# A nanobody interface on a MarR family transcriptional regulator

Target, a MarR family transcriptional regulator: MNDSTLCPRFEKGMKFFSQRWTALIIYQLFSGSQRFCTLESSLPVSGRLLSERLKELELEGIVERKVFPETPVRIEYSLTQKGFALEAIIRGIEEWSQEWIELEE

Starting nanobody: EVQLVESGGGLVKPGGSLRLSCAASGFAFSDSDNFWFRQAPGKEREFVSAILYDDSTTYADSVKGRFTISRDNAKNSLYLQMNSLRAEDTAVYYCVTLAFTNDRFFDYWGQGTLVTVSS

The site has a helical part, which includes target Phe36, Gly47, Arg48, Ser51, Lys55 and Glu58. Beside it are strands carrying target Arg65, Val67 and Ile75, and a loop that includes Pro69 through Val73. The nanobody meets this surface with its three binding loops (CDR1, CDR2 and CDR3) and some framework residues. Numbering is sequential along each chain and follows no antibody scheme.

Every structure and outcome here is a prediction, with no binding measurement behind it. Each round makes one substitution in the parent, the best design so far, and the parent changes only when a variant outranks it.

## The nonpolar patch and its charged rim

Round 1 changes binder phenylalanine 105 to aspartate in CDR3, where the ring rests against target Phe36 and Ile75. At a first look, the substitution seems to hurt predicted binding badly. The variant has no reliable placement on the target, probably because a charged group is costly to bury against nonpolar side chains.

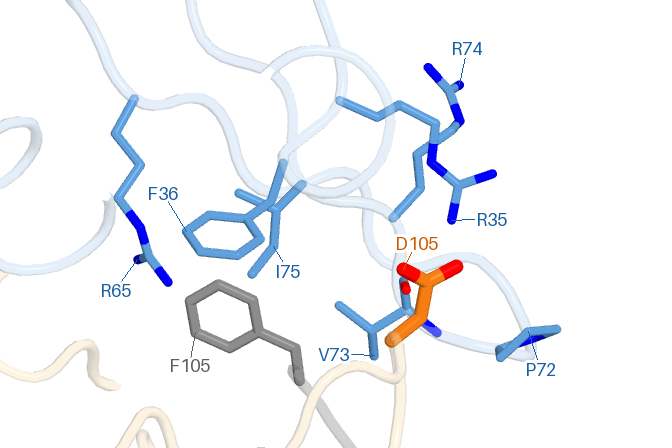
Phenylalanine 105 to aspartate, overlaid on the parent's pose, with the old side chain gray, the new one orange, and target residues including Phe36 and Ile75 blue. Here and below, any dashes link polar atoms that lie close in one sampled model; only those that persist from model to model count as bonds in the text.

Round 2 changes binder leucine 98 to phenylalanine, at a CDR3 position touching target Val73 and Ile75. The prediction marks this as affinity-reducing. No dependable bound structure emerges. Both side chains are hydrophobic, so the likely trouble is shape: a larger, flat ring may not fit where leucine does.

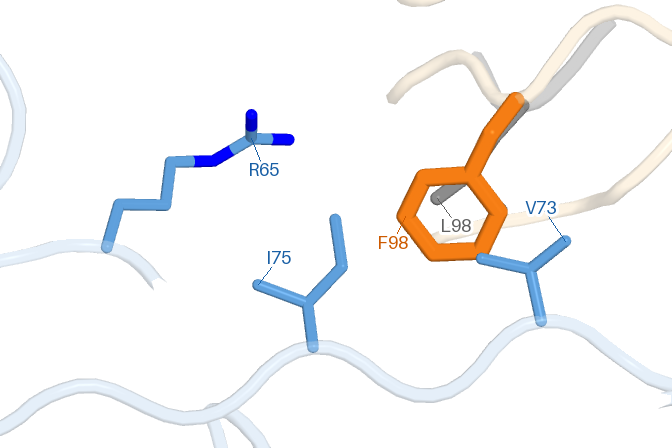
Leucine 98 to phenylalanine, beside target Arg65, Val73 and Ile75.

Round 3 changes binder tyrosine 53 to glutamine. This CDR2 tyrosine lies against target Lys55 and Arg65 and hydrogen-bonds to Glu58. If the substitution is made, the nanobody is expected to bind worse. Its new contacts are uncertain. Glutamine can still form hydrogen bonds, but it presumably misses the broad surface a ring offers to the long stems of lysine and arginine.

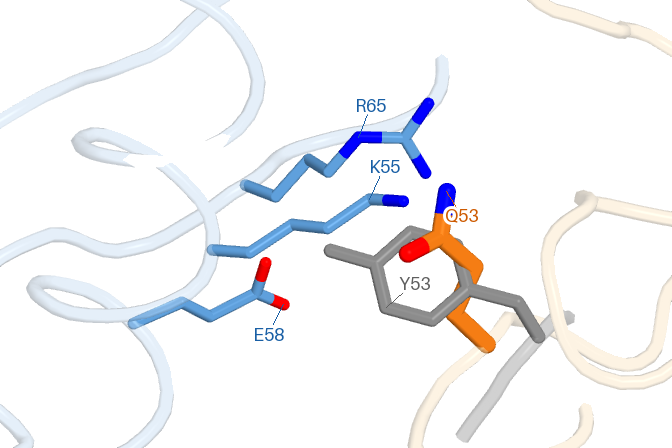
Tyrosine 53 to glutamine, with target Lys55, Glu58 and Arg65.

Round 4 changes binder phenylalanine 105 to glutamate, again replacing the ring next to target Phe36 and Ile75. This seems to diminish predicted affinity greatly, and the variant cannot be placed with confidence. Glutamate reaches farther than aspartate yet also fares very poorly, which suggests that the acidic group itself is unwelcome on this patch.

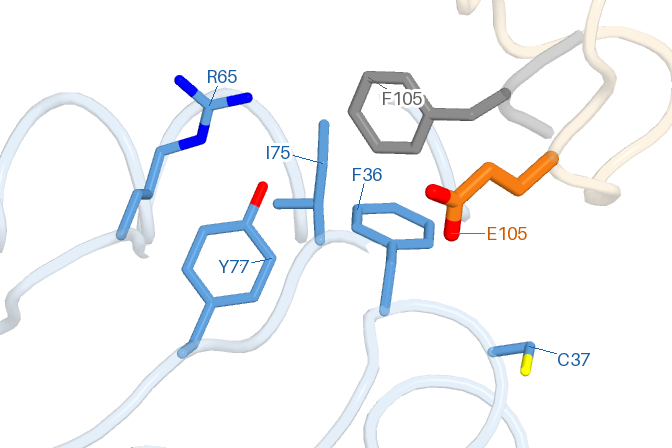
Phenylalanine 105 to glutamate, near target Phe36, Arg65 and Ile75.

## CDR1 and the target's strands

Round 5 changes binder aspartate 33 to glutamate in CDR1, where the aspartate forms a salt bridge with target Arg65. The modelled interaction loses much of its strength against the parent, and its geometry is unresolved. Since the charge is preserved, the salt bridge may depend on exact reach, with one extra methylene enough to misplace the carboxylate.

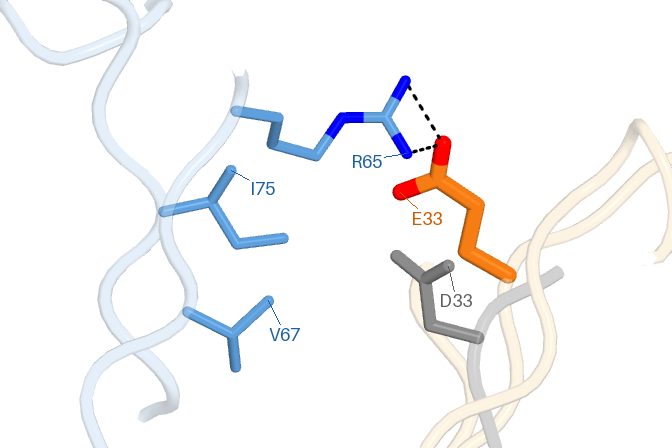
Aspartate 33 to glutamate, with target Arg65, Val67 and Ile75.

Round 6 changes binder aspartate 33 to tryptophan, giving target Arg65 an aromatic neighbour in place of its acidic partner. The computed outcome is a strongly destabilized complex, with no trustworthy arrangement to inspect. Tryptophan can stack against arginine in other settings, but here it probably brings too much bulk while removing the charge pairing.

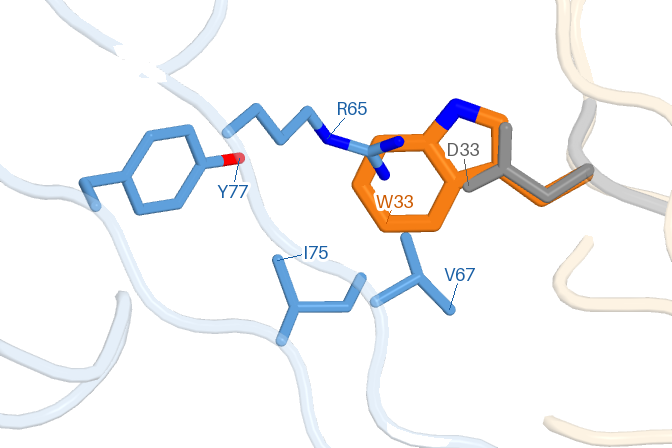
Aspartate 33 to tryptophan, overlaid on the parent's pose near target Arg65, Val67, Ile75 and Tyr77.

Round 7 changes binder phenylalanine 35 to proline, at a CDR1 position that covers target Val67 and Val73. A quick reading of the prediction is that binding suffers severely. The bound orientation is left in doubt. Proline likely leaves the valines uncovered, and because it restricts the backbone and lacks an amide hydrogen, it could also disturb the nanobody's own fold.

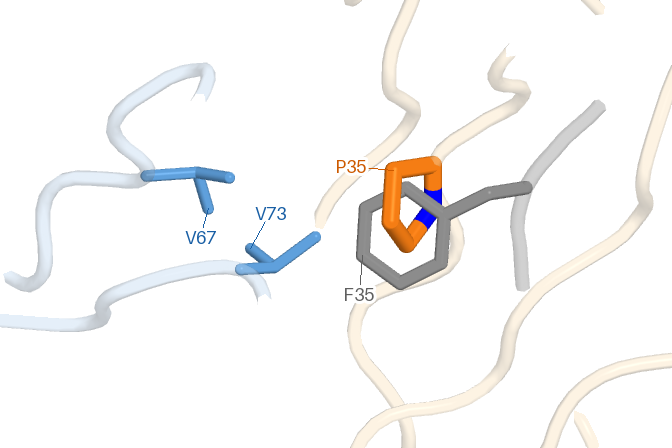
Phenylalanine 35 to proline, opposite target Val67 and Val73.

## The helical face and neighbouring Arg65

Round 8 changes binder phenylalanine 100 to asparagine. This CDR3 ring sits among target Phe36, Gly47, Arg48 and Ser51. The substitution is classed as reducing predicted affinity, and it yields no clear set of contacts. Glycine leaves a helix surface open for a flat ring to approach, and a small polar amide probably covers that surface poorly.

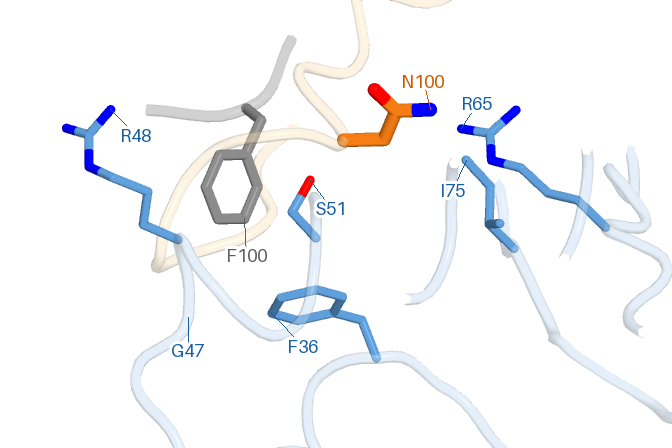
Phenylalanine 100 to asparagine, among target Phe36, Gly47, Arg48 and Ser51.

Round 9 changes binder aspartate 33 to isoleucine, returning to the salt bridge with target Arg65. With this substitution, the nanobody is predicted to bind far worse, and no convincing complex appears. Isoleucine cannot pair with arginine's charge. Together with glutamate and tryptophan, it suggests that this position needs both a negative charge and a short side chain.

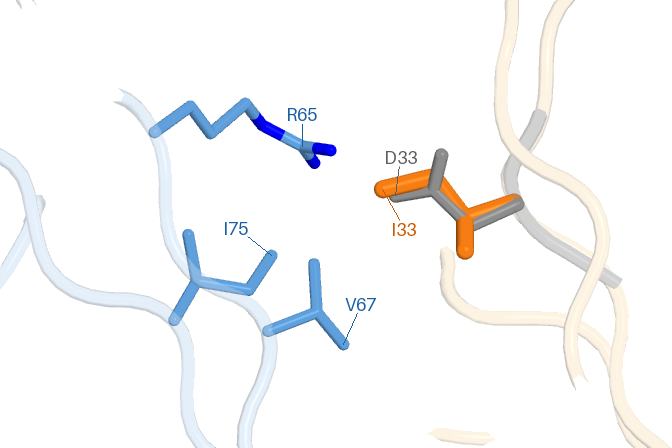
Aspartate 33 to isoleucine, overlaid on the parent's pose beside target Arg65, Val67 and Ile75.

Round 10 changes binder tyrosine 53 to aspartate, replacing the residue that touches target Lys55 and Arg65 and hydrogen-bonds to Glu58. The substitution appears to cut modelled affinity sharply. The variant's position is too uncertain to read contacts from. An acid might look attractive near lysine and arginine, but it gives up the ring and may be repelled by target Glu58, which already has binder Asp54 close by.

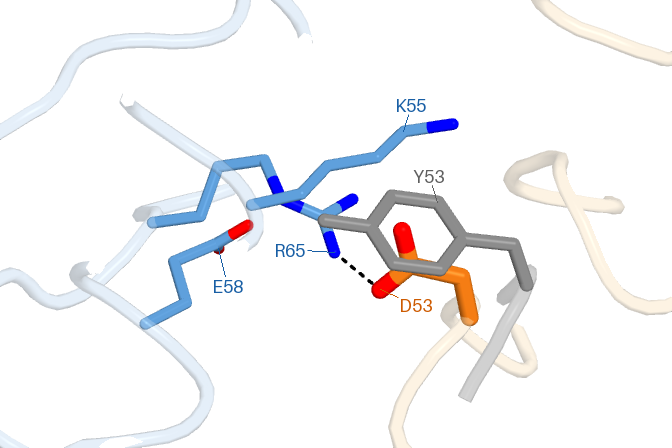
Tyrosine 53 to aspartate, near target Lys55, Glu58 and Arg65.

Round 11 changes binder tyrosine 53 to methionine, setting a flexible nonpolar chain at the same junction of target Lys55, Glu58 and Arg65. The predicted interaction is weaker than the parent's and has no well-defined geometry. Neither a polar nor a nonpolar replacement matches tyrosine, so the position probably uses both its ring and its hydroxyl. The starting design is still the parent.

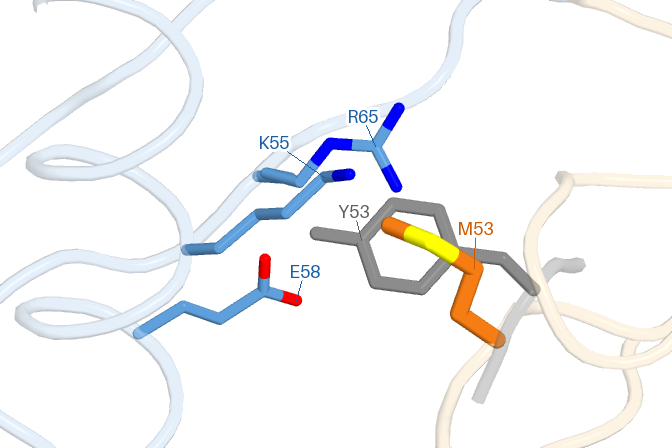
Tyrosine 53 to methionine, alongside target Lys55, Glu58 and Arg65.

## CDR3 and the adjoining valines

Round 12 changes binder phenylalanine 105 to leucine, at the contact with target Phe36 and Ile75. The predicted outcome is a much more stable complex, and this variant becomes the parent.

Leu105 keeps the contact with target Phe36 but no longer reaches Ile75. Elsewhere, binder Tyr53 now presses against target Glu58 and binder Asp103 against target Ser46, while binder Phe37 loses touch with target Val73. Unlike the acids, leucine preserves the position's nonpolar character, and its smaller size may let the surrounding loops settle more comfortably. Its own contacts do not explain so large a gain.

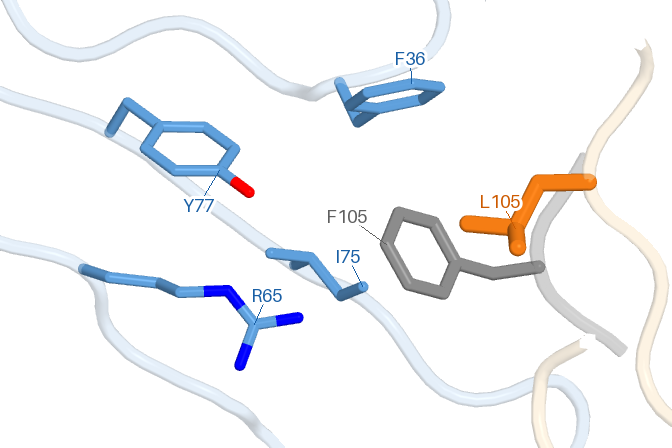
Phenylalanine 105 to leucine, with target Phe36, Arg65, Ile75 and Tyr77.

Round 13 changes binder phenylalanine 100 to glutamate in the new parent, where the ring still meets target Phe36, Gly47, Arg48 and Ser51. On first inspection, this seems very harmful to predicted binding. No credible binding mode remains. Any attraction to target Arg48 apparently fails to repay the loss of ring packing and the cost of stripping water from a carboxylate.

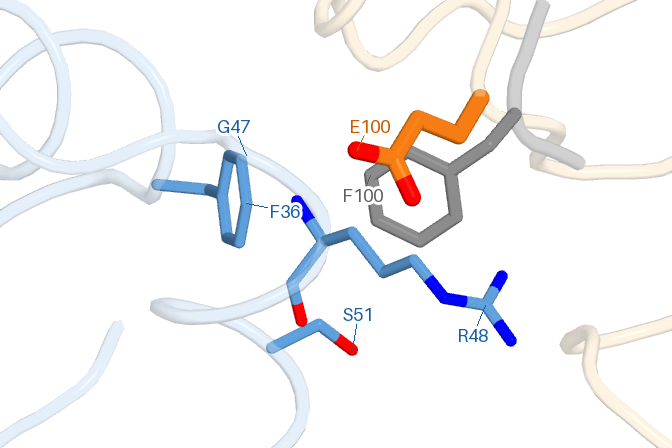
Phenylalanine 100 to glutamate, beside target Phe36, Gly47, Arg48 and Ser51.

Round 14 changes binder aspartate 103 to lysine in CDR3. In this parent, the aspartate touches target Ser46, shares a backbone-to-backbone hydrogen bond with Gly47 and forms a salt bridge with Arg48. The computed verdict is strongly affinity-reducing, and the nanobody cannot be reliably positioned. Reversing the charge likely turns attraction to target Arg48 into repulsion.

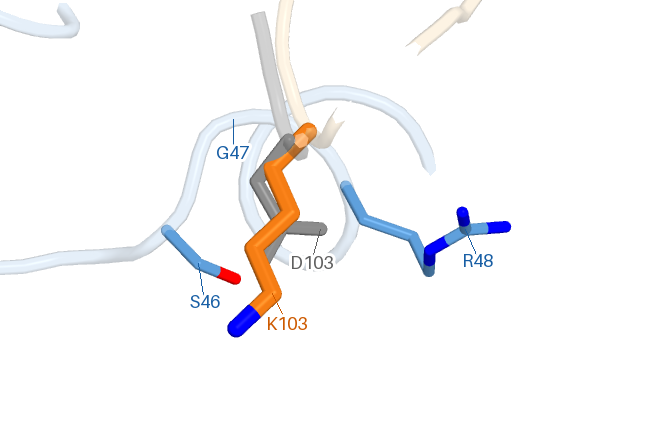
Aspartate 103 to lysine, with target Ser46, Gly47 and Arg48.

Round 15 changes binder phenylalanine 100 to methionine, exchanging the ring against target Phe36, Gly47, Arg48 and Ser51 for a flexible chain. If this is done, the nanobody is predicted to bind less well.

Met100 retains target Phe36, Gly47 and Arg48 but misses Ser51. Binder Phe37 regains target Val73, whereas binder Asp103 loses its Ser46 contact, its Gly47 hydrogen bond and its Arg48 salt bridge. The phenyl ring may therefore help hold this stretch of CDR3 in place as well as making contacts of its own.

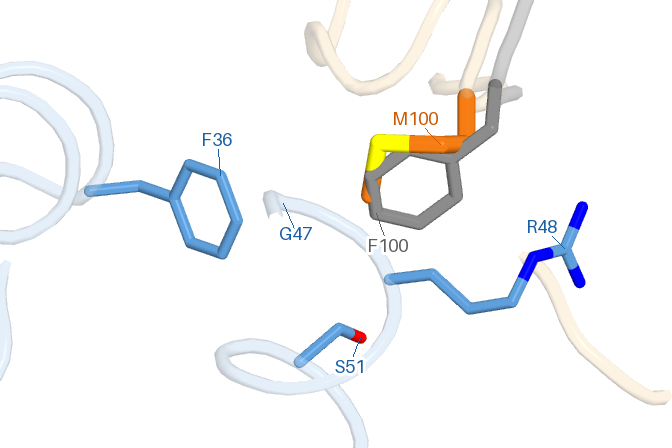
Phenylalanine 100 to methionine, near target Phe36, Gly47, Arg48 and Ser51.

Round 16 changes binder phenylalanine 35 to histidine, at the CDR1 contact with target Val67 and Val73. This seems to lower computed affinity by a wide margin, leaving the structure of the complex unsettled. Histidine keeps a flat ring but is smaller and more polar. Read with the proline result, it suggests that the valines need a large hydrophobic cover.

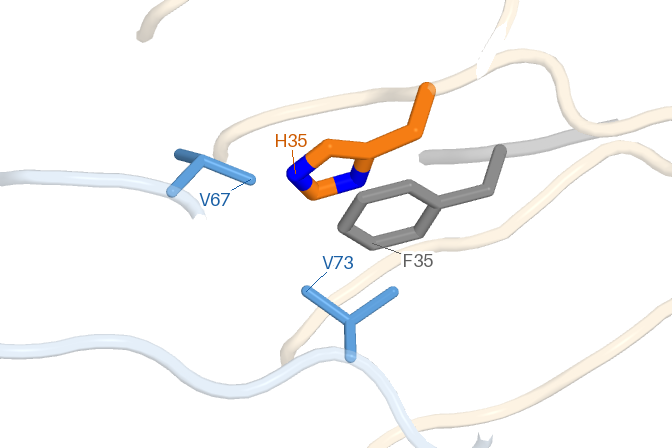
Phenylalanine 35 to histidine, facing target Val67 and Val73.

Round 17 changes binder aspartate 103 to histidine, again replacing the partner of target Ser46, Gly47 and Arg48. The modelled interaction falls far below the parent's in strength, and no new contacts can be assigned with confidence. Histidine is mostly uncharged at neutral pH, so losing the acid may be damaging even without charge reversal, although added bulk could also matter for both histidine and lysine.

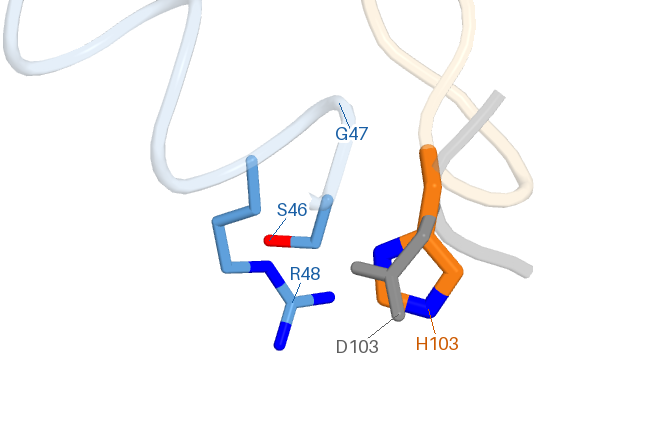
Aspartate 103 to histidine, next to target Ser46, Gly47 and Arg48.

## The target's Pro69 loop and Gly47 helix

Round 18 changes binder threonine 58 to methionine, at a CDR2 position with no consistent contact with the target. The substitution is predicted to stabilize the complex, and it is carried forward with Leu105 in a new parent.

Met58 reaches target Pro69, and binder Phe37 gains a contact with target Glu70. The longer nonpolar chain probably spans a gap that threonine cannot, joining binder Phe47 against the proline ring.

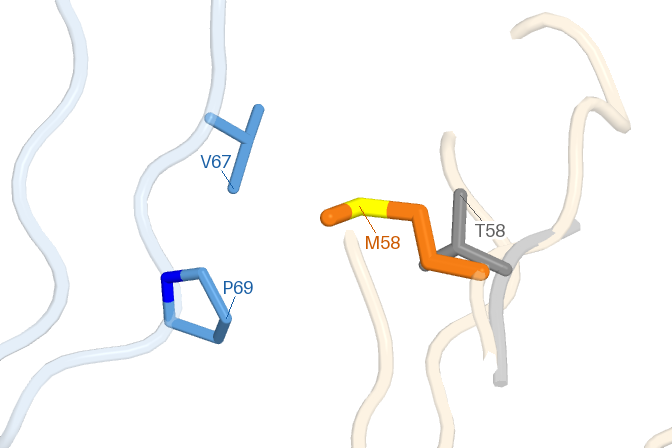
Threonine 58 to methionine, with target Val67 and Pro69.

Round 19 changes binder phenylalanine 100 to tyrosine, adding a hydroxyl to the ring that meets target Phe36, Gly47, Arg48 and Ser51. In brief, this seems to hurt predicted binding, so the parent stays.

Tyr100 still lies against target Gly47, Arg48 and Ser51, and it hydrogen-bonds to Ser51 and the Gly47 backbone. However, it leaves target Phe36, and binder Asp107 loses both its packing against target Pro72 and Val73 and its hydrogen bond to the Val73 backbone. Accommodating the hydroxyl may shift CDR3 at a cost greater than the new hydrogen bonds repay.

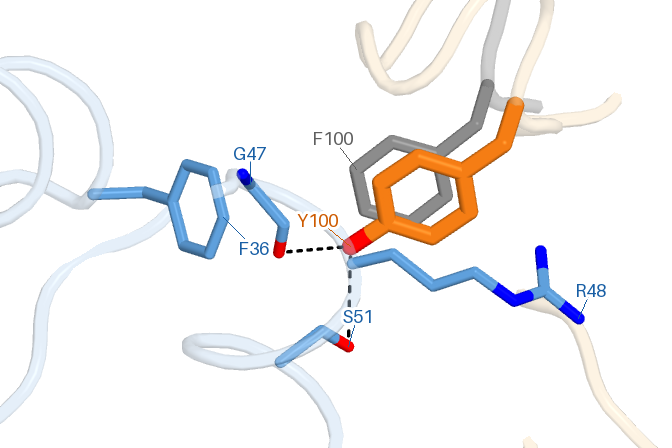
Phenylalanine 100 to tyrosine, among target Phe36, Gly47, Arg48 and Ser51.

## The whole interface

The best design combines phenylalanine 105 to leucine with threonine 58 to methionine. It ranks far above the start in predicted binding, with moderate confidence in its modelled interface.

Final nanobody: EVQLVESGGGLVKPGGSLRLSCAASGFAFSDSDNFWFRQAPGKEREFVSAILYDDSTMYADSVKGRFTISRDNAKNSLYLQMNSLRAEDTAVYYCVTLAFTNDRLFDYWGQGTLVTVSS

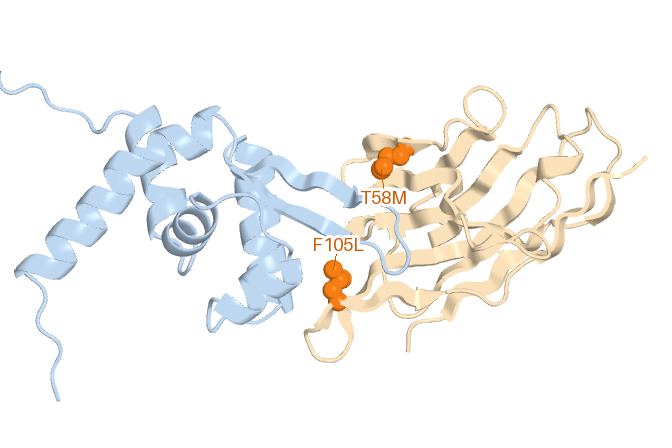
The final complex, with the target pale blue, the binder pale orange, and the substituted binder side chains Leu105 and Met58 as orange spheres.

The predictions favor a binder with closely fitted nonpolar side chains. These are phenylalanine at 35 over target Val67 and Val73, leucine at 98 against Val73 and Ile75, phenylalanine at 100 on the helical face, and leucine at 105 beside Phe36. Methionine at 58 extends this coverage to target Pro69. Binder Phe37, Phe47, Asp107 and Trp109 also line that target loop, although no round tests them.

Around the nonpolar contacts, the predictions favor aspartates at binder positions 33 and 103, paired with target Arg65 and Arg48 respectively. They also favor tyrosine at 53, which both packs and hydrogen-bonds in the cluster of target Lys55, Glu58 and Arg65.

They argue against acids at binder positions 53, 100 and 105, against proline or histidine at 35, and against removing either salt-bridging aspartate. Even conservative substitutions call for care: glutamate at 33, phenylalanine at 98 and tyrosine at 100 each enlarge a side chain while keeping much of its chemistry, and each is predicted to weaken binding.